# Side-chain edits in a nanobody against tRNA 2-thiouridine synthesizing protein E

The target is tRNA 2-thiouridine synthesizing protein E (dissimilatory-type sulfite reductase gamma subunit) from Desulfovibrionaceae.

Target sequence: MAEISFQGKTFEVDEDGFLLRFDDWCPEWMEFVKESEGIAEITPDHQKILDFLQDYYKKNGIAPMVRILSKNTGYKLKEVYELFPSGPGKGACKMAGLPKPTGCV

Starting nanobody, numbered sequentially: DVQLVESGGGLVQPGGSLRLSCAASGFTFSIYVMGWFRQAPGKEREFIGAISWLGGFTYYAVSEKGRFTISRDNSKNTLYLQMNSLRPEDTAVYYCAASSSPKLLALSEEDYDYWGQGTLVTVSS

The two are predicted to dock like this:
């Protein structure tokens, strides 16, 4: 367990850098993950994936499997890695503020 | 030769503040994560906190609760630790360390490649 300090905000995270509590998510968290991933800008394609992840998690209490993400957003796994260099789990789910997922790899 | 040299340690009263410095040489400072550890008498060396290679974010062991602030000056190859509201239990040898680990959070001694010799901080009346 650690505490990240970024741009005047603090975030409690697990040892892999995932938010401990989804409710701590804010735009500064998205910005932190964007910068740590080396993403130049958040595009509408990024936002579509992030919105789906957050909505799914709010409804289901868990992250979606990659197959479910792909089916509902239309992005193949390769395209997810192009948008989020660390992939659907360590990239997209982390940026969305979801806990470290077992199915979103 | 890689060298990390801590300075700024000494005797300070409880409730006081102290700023430690770590001068680095022999490597490209700006591409390393820099961290602070400490070792109290009779205890294991413990992680305090670290700062990313461009200074974009810092992270700390939860136990520090905002009393310590880490910063770096890449133009001077120097790492800093600002310690406030010091307590007797902060008495320890303080070490700076450098990591090339690819992990987002380098939290353990094994994540760090280079170490300083340490500087003693004593918090006592």
């Amino acid at each position: 367990m650690a505490e990240i300090s970024f741009q005047g905000k603090t975030f409690e995270v697990d040892e892999d850098g995932f938010l401990l509590r989804f409710d701590d998510w804010c735009p500064e968290w998205m910005e932190f993950v964007k910068e740590s991933e080396g993403i130049a800008e958040i595009t509408p394609d990024h936002q579509k994936i992030l919105d789906f992840l957050q909505d799914y998690y709010k409804k289901n209490g868990i992250a979606p499997m990659v197959r479910i993400l792909s089916k509902n957003t239309g992005y193949k796994l390769k395209e997810v890695y192009e948008l989020f260099p660390s992939g659907p789990g360590k990239g997209a789910c982390k940026m969305a503020g979801l806990p470290k997922p077992t199915g979103c790899v | 030769d890689v060298q990390l040299v801590e300075s700024g340690g000494g005797l300070v009263q409880p409730g006081g503040s102290l700023r430690l410095s770590c001068a680095a040489s022999g490597f490209t400072f700006s591409i390393y994560v820099m961290g602070w550890f400490r070792q109290a008498p009779g205890k294991e060396r413990e992680f305090i906190g670290a700062i990313s290679w461009l200074g974009g974010f810092t992270y700390y062991a939860v136990s520090e609760k905002g009393r310590f602030t880490i910063s770096r000056d890449n133009s001077k190859n120097t790492l800093y630790l600002q310690m406030n509201s010091l307590r007797p239990e902060d008495t320890a040898v303080y070490y700076c360390a450098a990591s090339s680990s690819p992990k987002l959070l380098a939290l353990s001694e094994e994540d760090y490649d280079y170490w300083g010799q340490g500087t003693l901080v004593t918090v006592s009346s």

All structures and binding effects here are computed, and none has been tested experimentally.

## The edges of CDR3 and CDR2

The nanobody's Ala106Val variant should bind the target more tightly than the starting design. Neither side chain at this CDR3 position makes a lasting target contact, so the contacts do not explain the gain. The variant becomes the running best.

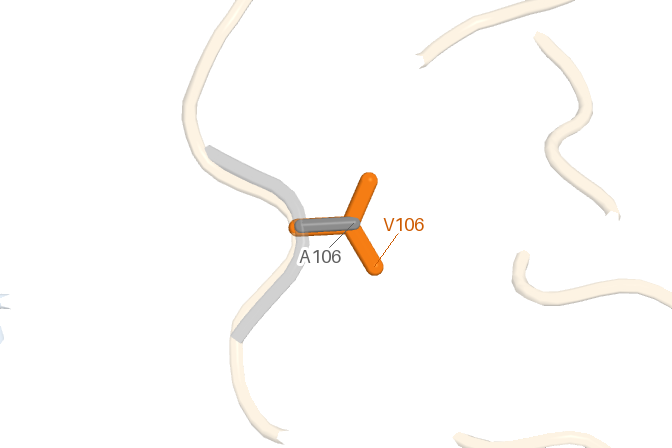
Ala106Val, with the old side chain gray and the new one orange; target residues, blue in other close-ups, are too distant to appear. Only one of the repeated predictions is pictured each time, with dashes for its possible hydrogen bonds; the text counts only contacts that most of the models share.

The Gly56Ser variant is predicted to be a better binder than the running best. In CDR2, Gly56 only grazes target Phe6, while serine brushes target Ser5 as well. Such light contact is thin evidence for a cause. Ser56 is carried forward with Val106.

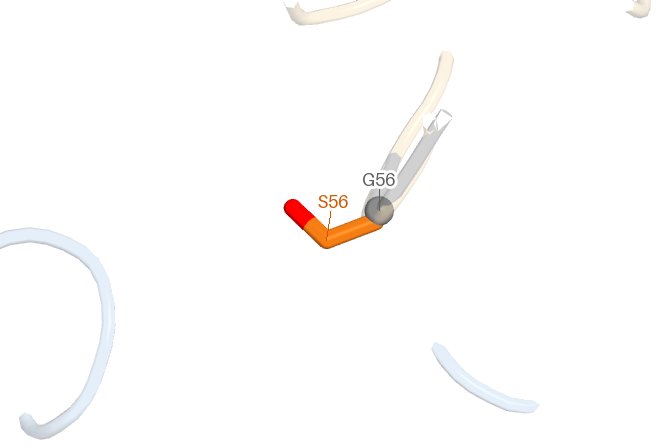
Gly56Ser, with no target residue near enough to draw.

## Around target Ile4, Phe6 and Phe32

For predicted binding, Leu105Phe is very harmful. Leu105 in CDR3 rests against target Ile4, whereas the variant cannot be placed reliably on the target. Both side chains are hydrophobic, which suggests that the larger, flat ring fits poorly where branched leucine sits. Leucine stays.

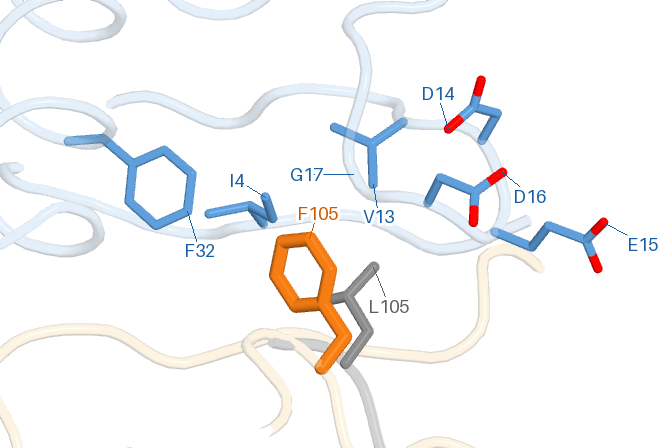
Leu105Phe among target Ile4, Val13, Glu15, Gly17 and Phe32.

Following Ser56Glu/Phe57Tyr/Tyr59Asn, modelled binding is greatly reduced. In the running best, Ser56 skims the target, Phe57 nestles among target Ile4, Phe6 and Phe32, and the binder's Tyr59 also covers target Ile4. The variant has no dependable pose and is dropped. Adding a charge and a hydroxyl while removing a ring may suit this nonpolar patch badly, but no single edit can be blamed.

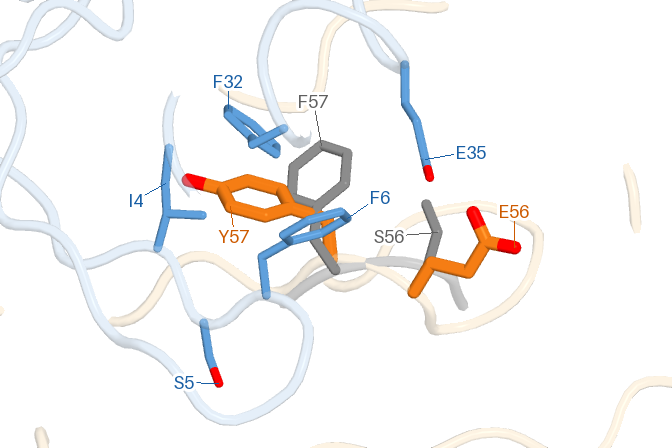
Phe57Tyr and Ser56Glu laid onto the earlier pose, near target Ile4, Ser5, Phe6, Phe32 and Glu35.

## CDR1

Checked in silico, Ile31Ser looks like a wash. Neither residue holds a steady contact with the target, which may be why trading a hydrophobic side chain for a small polar one matters so little. The running best keeps Ile31.

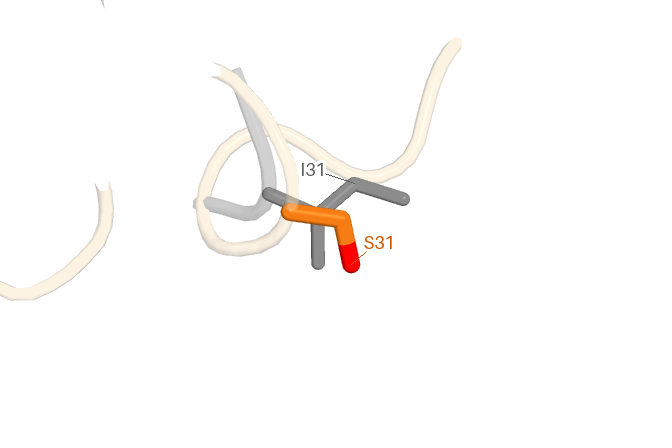
Ile31Ser, with no target residue within drawing range.

## CDR2 and CDR3 at target Phe32

The Ser56Gly/Phe57Arg/Leu104Tyr variant should bind far less tightly than the running best. Before the edits, Phe57 lies on the hydrophobic patch, while Leu104 lightly touches target Asp16, Gly17, Phe32, Ser36 and Lys94. Afterward, no convincing complex emerges. A charge on the patch or crowding by tyrosine could be responsible, though the trial cannot separate the edits. None is kept.

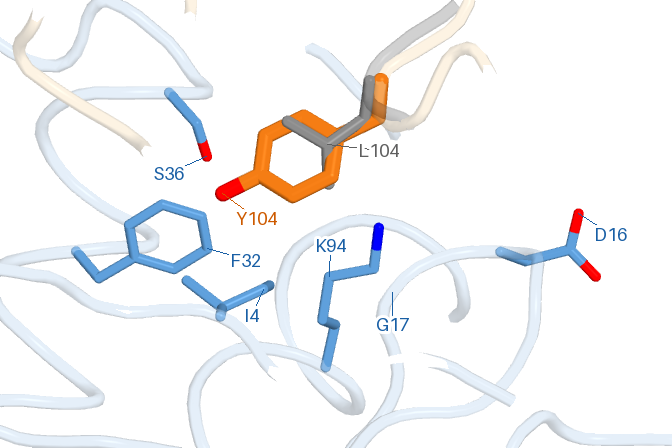
Leu104Tyr laid onto the earlier pose, near target Asp16, Gly17, Phe32, Ser36 and Lys94.

The Phe57Met/Tyr59Ile/Leu104Phe variant is expected to be a much worse binder than the running best. The pose shifts. Met57 keeps target Phe6 and Phe32 but trades target Ile4 for Glu35 and Ser36. Ile59 meets target Ala2 as well as Ile4, and the binder's Phe104 presses on target Phe32 and Ser36, forming a backbone hydrogen bond with the latter.

Elsewhere, binder Val62 and Lys103 gain hydrogen bonds to target Met1 and Ser86, respectively. However, binder Leu105 moves from target Ile4 to Phe32, and binder Leu107 leaves target Glu15. The new contacts apparently cannot replace the original packing, and the variant is set aside.

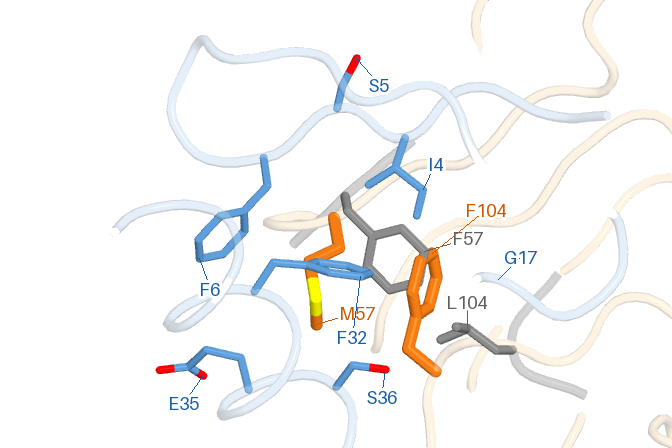
Phe57Met and Leu104Phe beside target Ile4, Phe6, Phe32, Glu35 and Ser36.

For computed binding, Phe57Thr alone is severely damaging. The phenyl ring spans target Ile4, Phe6 and Phe32, while the threonine variant finds no reliable placement. A short, partly polar side chain probably cannot cover that surface, and Phe57 stays.

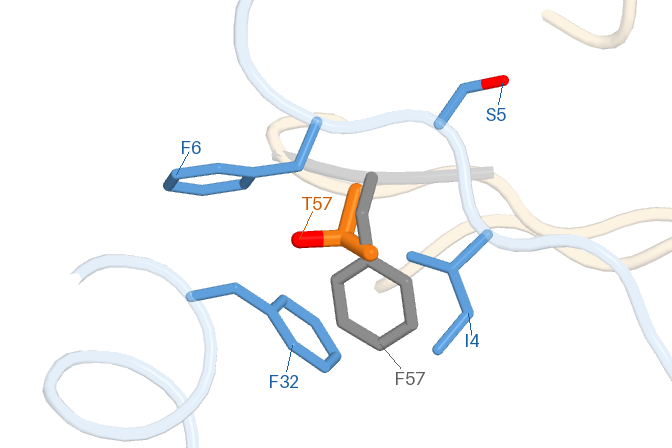
Phe57Thr facing target Ile4, Ser5, Phe6 and Phe32.

## CDR2 along the target strand at Ser5

Following Trp53Arg/Ser56Gly/Thr58Ser, predicted binding is enhanced. Position 53 has no persistent target contact with either residue. The restored Gly56 grazes only target Phe6, and Ser58 preserves threonine's backbone hydrogen bond with target Ser5, a bond that does not directly involve the side chain. These contacts reveal neither why the design improves nor which edit helps. All three edits join Val106 in the running best.

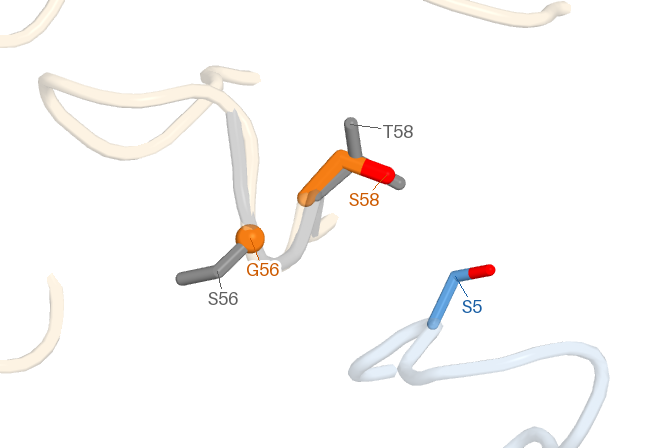
Thr58Ser and Ser56Gly beside target Ser5.

Checked in silico, Leu54Phe/Ser58Thr/Leu107Met looks like a downgrade. Position 54 still lacks a stable contact, and position 58 keeps its backbone bond to target Ser5. In CDR3, Leu107 lies against target Glu15, whereas methionine lies against target Ala2. That exchange may contribute, as may the return to threonine, but neither is isolated. The edits are discarded.

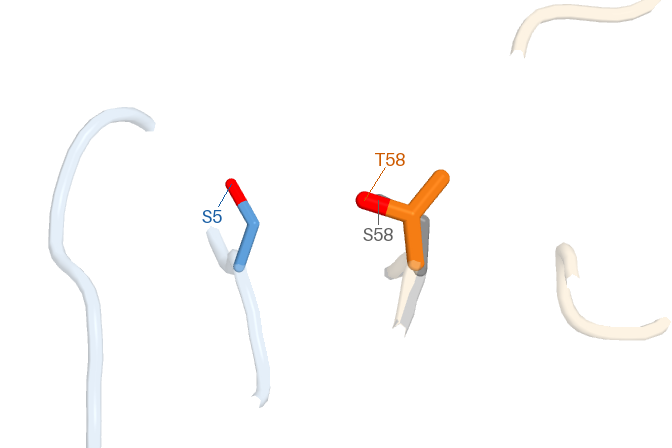
Ser58Thr beside target Ser5.

## CDR3 at the target's Asp14–Gly17 loop

The Leu105Gly variant should bind much more weakly than the running best. Leu105 now sits against both target Ile4 and Gly17, and without it the model settles on no clear pose. Glycine removes the side chain and loosens the backbone, either of which could undermine the fit. Leucine is retained.

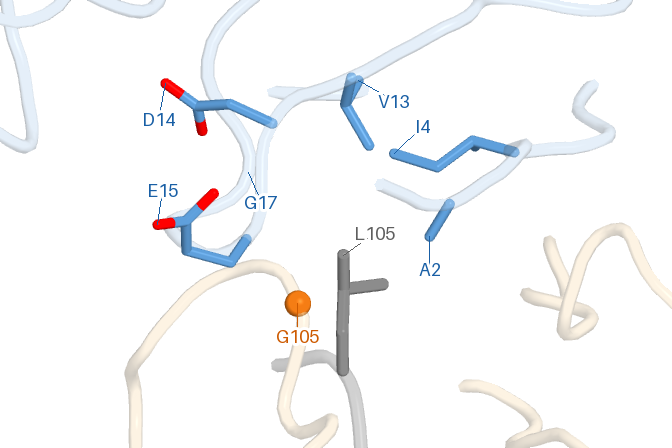
Leu105Gly near target Ile4, Val13, Asp14, Glu15 and Gly17.

The Leu107His variant is predicted to be a far poorer binder than the running best. Leucine's close packing with target Glu15 dwindles to a glancing touch, although binder Leu104 gains packing against target Phe32. The polar ring may cover glutamate's methylene groups less well than leucine does. The edit is dropped.

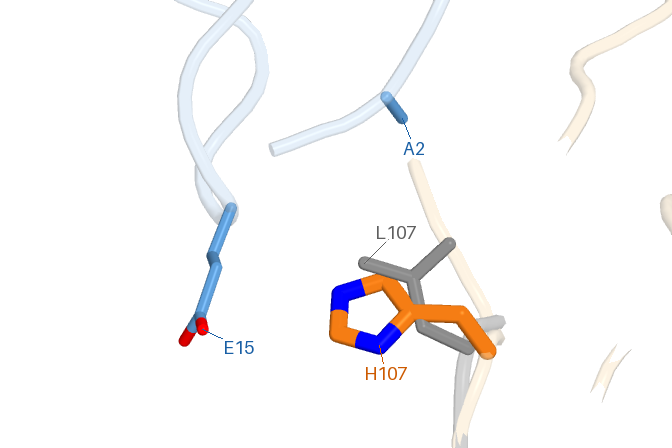
Leu107His with target Ala2 and Glu15.

For modelled binding, Gly56Tyr/Ser58Gln/Leu105Tyr is strongly detrimental. It enlarges the residue skimming target Phe6, the one paired with target Ser5 and the one seated on target Ile4 and Gly17. No trustworthy pose results, and the running best stands. Tyrosine at 105 may fit poorly, as phenylalanine seems to, but the other edits could share the blame.

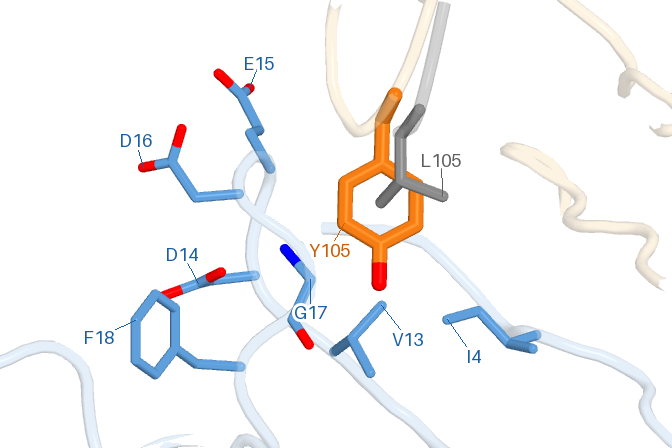
Leu105Tyr laid onto the earlier pose, near target Ile4 and Val13 through Phe18.

Following Leu107Lys, predicted binding falls sharply. Lysine replaces leucine's packing on target Glu15 with a salt bridge to that residue and a hydrogen bond to the backbone of target Met1. Charged groups must shed water to pair, and these bonds may not repay that cost plus the lost packing. Leu107 stays.

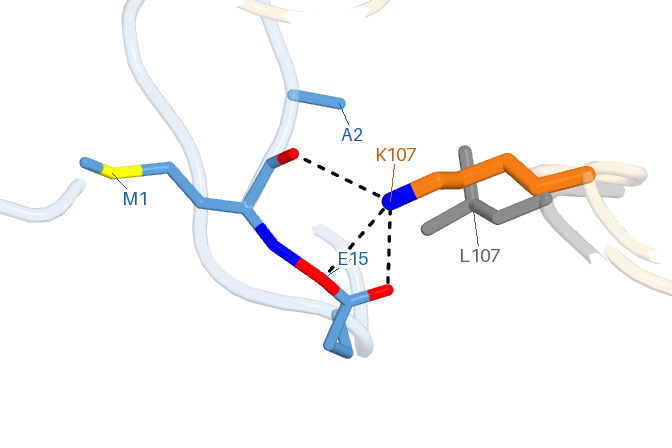
Leu107Lys with target Met1, Ala2 and Glu15.

## Between target Ile4 and the Phe32 helix

Checked in silico, Phe57Met looks like a major downgrade. Methionine still reaches target Ile4 and Phe32 but loses target Phe6. Hydrophobicity alone therefore seems insufficient: as with threonine, the broad aromatic face is missing. The running best keeps Phe57.

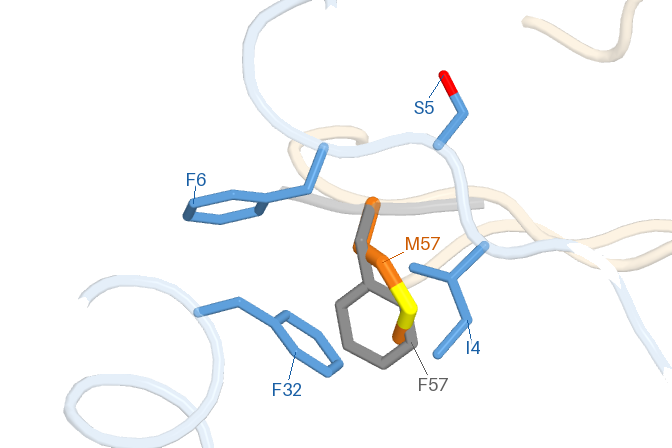
Phe57Met facing target Ile4, Ser5, Phe6 and Phe32.

The Leu104Ile variant should bind less tightly than the running best. Leucine only brushes target Asp16, Gly17, Phe32, Ser36 and Lys94, while isoleucine sits more firmly on target Phe32 and Ser36. The contacts do not explain the loss, though branching nearer the backbone might alter CDR3's shape. The edit is not kept.

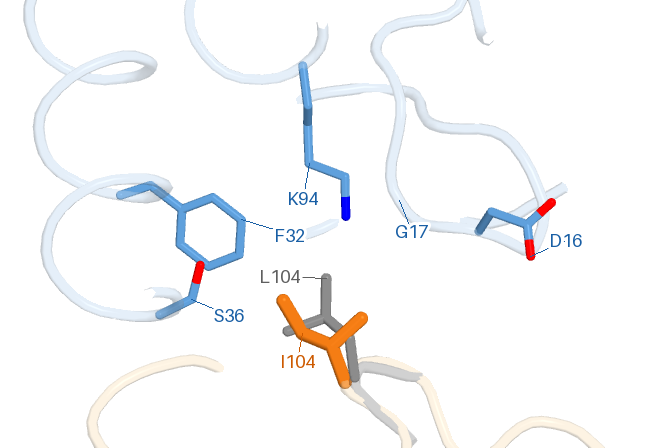
Leu104Ile among target Asp16, Gly17, Phe32, Ser36 and Lys94.

The Leu105Lys variant is computed to be a much worse binder than the running best. Leucine's fit against target Ile4 and Gly17 gives way to an uncertain pose, despite acidic residues in the nearby target loop. Together with the phenylalanine and glycine results, this suggests a need for a medium-sized aliphatic side chain. Leu105 stays.

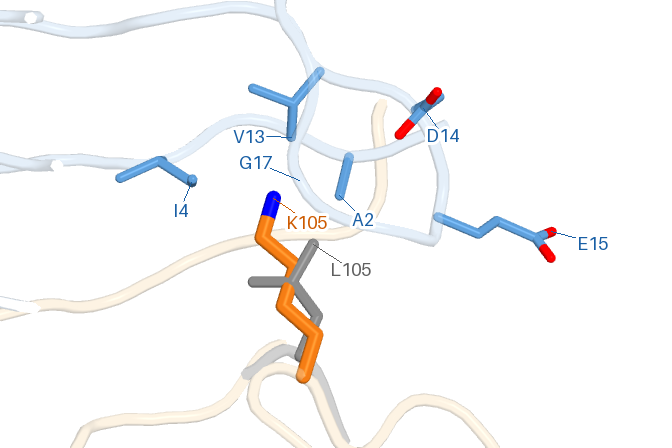
Leu105Lys laid onto the earlier pose, near target Ile4, Asp14, Glu15 and Gly17.

## The whole interface

The best design overall differs from the start by Trp53Arg/Thr58Ser/Ala106Val. It is predicted to bind far better than the start, with a confidently modelled interface.

Final sequence: DVQLVESGGGLVQPGGSLRLSCAASGFTFSIYVMGWFRQAPGKEREFIGAISRLGGFSYYAVSEKGRFTISRDNSKNTLYLQMNSLRPEDTAVYYCAASSSPKLLVLSEEDYDYWGQGTLVTVSS

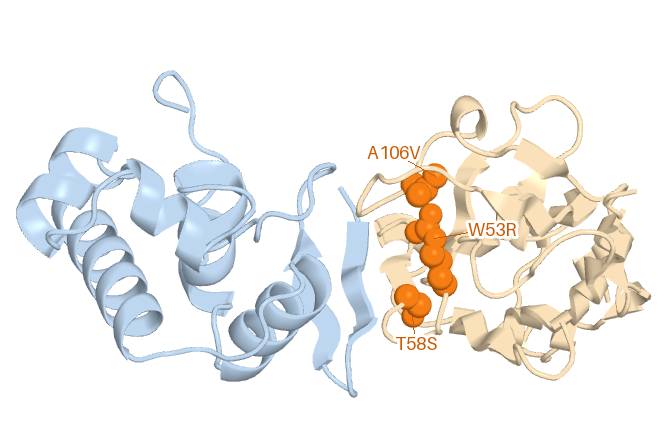
The final complex, with the target pale blue, the binder pale orange and side chains that differ from the start as orange spheres.

The predictions favor closely fitted hydrophobic side chains: Phe57 across target Ile4, Phe6 and Phe32, binder Leu105 against target Ile4 and Gly17, and binder Leu107 along target Glu15. Leucine is also preferred at 104, despite its light contacts.

Binder Ser58 and Tyr60 form backbone hydrogen bonds with target Ser5 and Glu3. Around them, binder Tyr59 covers target Ile4, binder Val62 rests on target Met1 and Ala2, and binder Lys65 forms a salt bridge with target Glu12, though no trial isolates these contributions.

The predictions also favor valine at 106 and the combination of Arg53, Gly56 and Ser58, all of which leave the central packing intact. They disfavor replacing the ring at 57, placing an aromatic residue, glycine or lysine at 105, and trading Leu107 for histidine or lysine, even when a salt bridge results.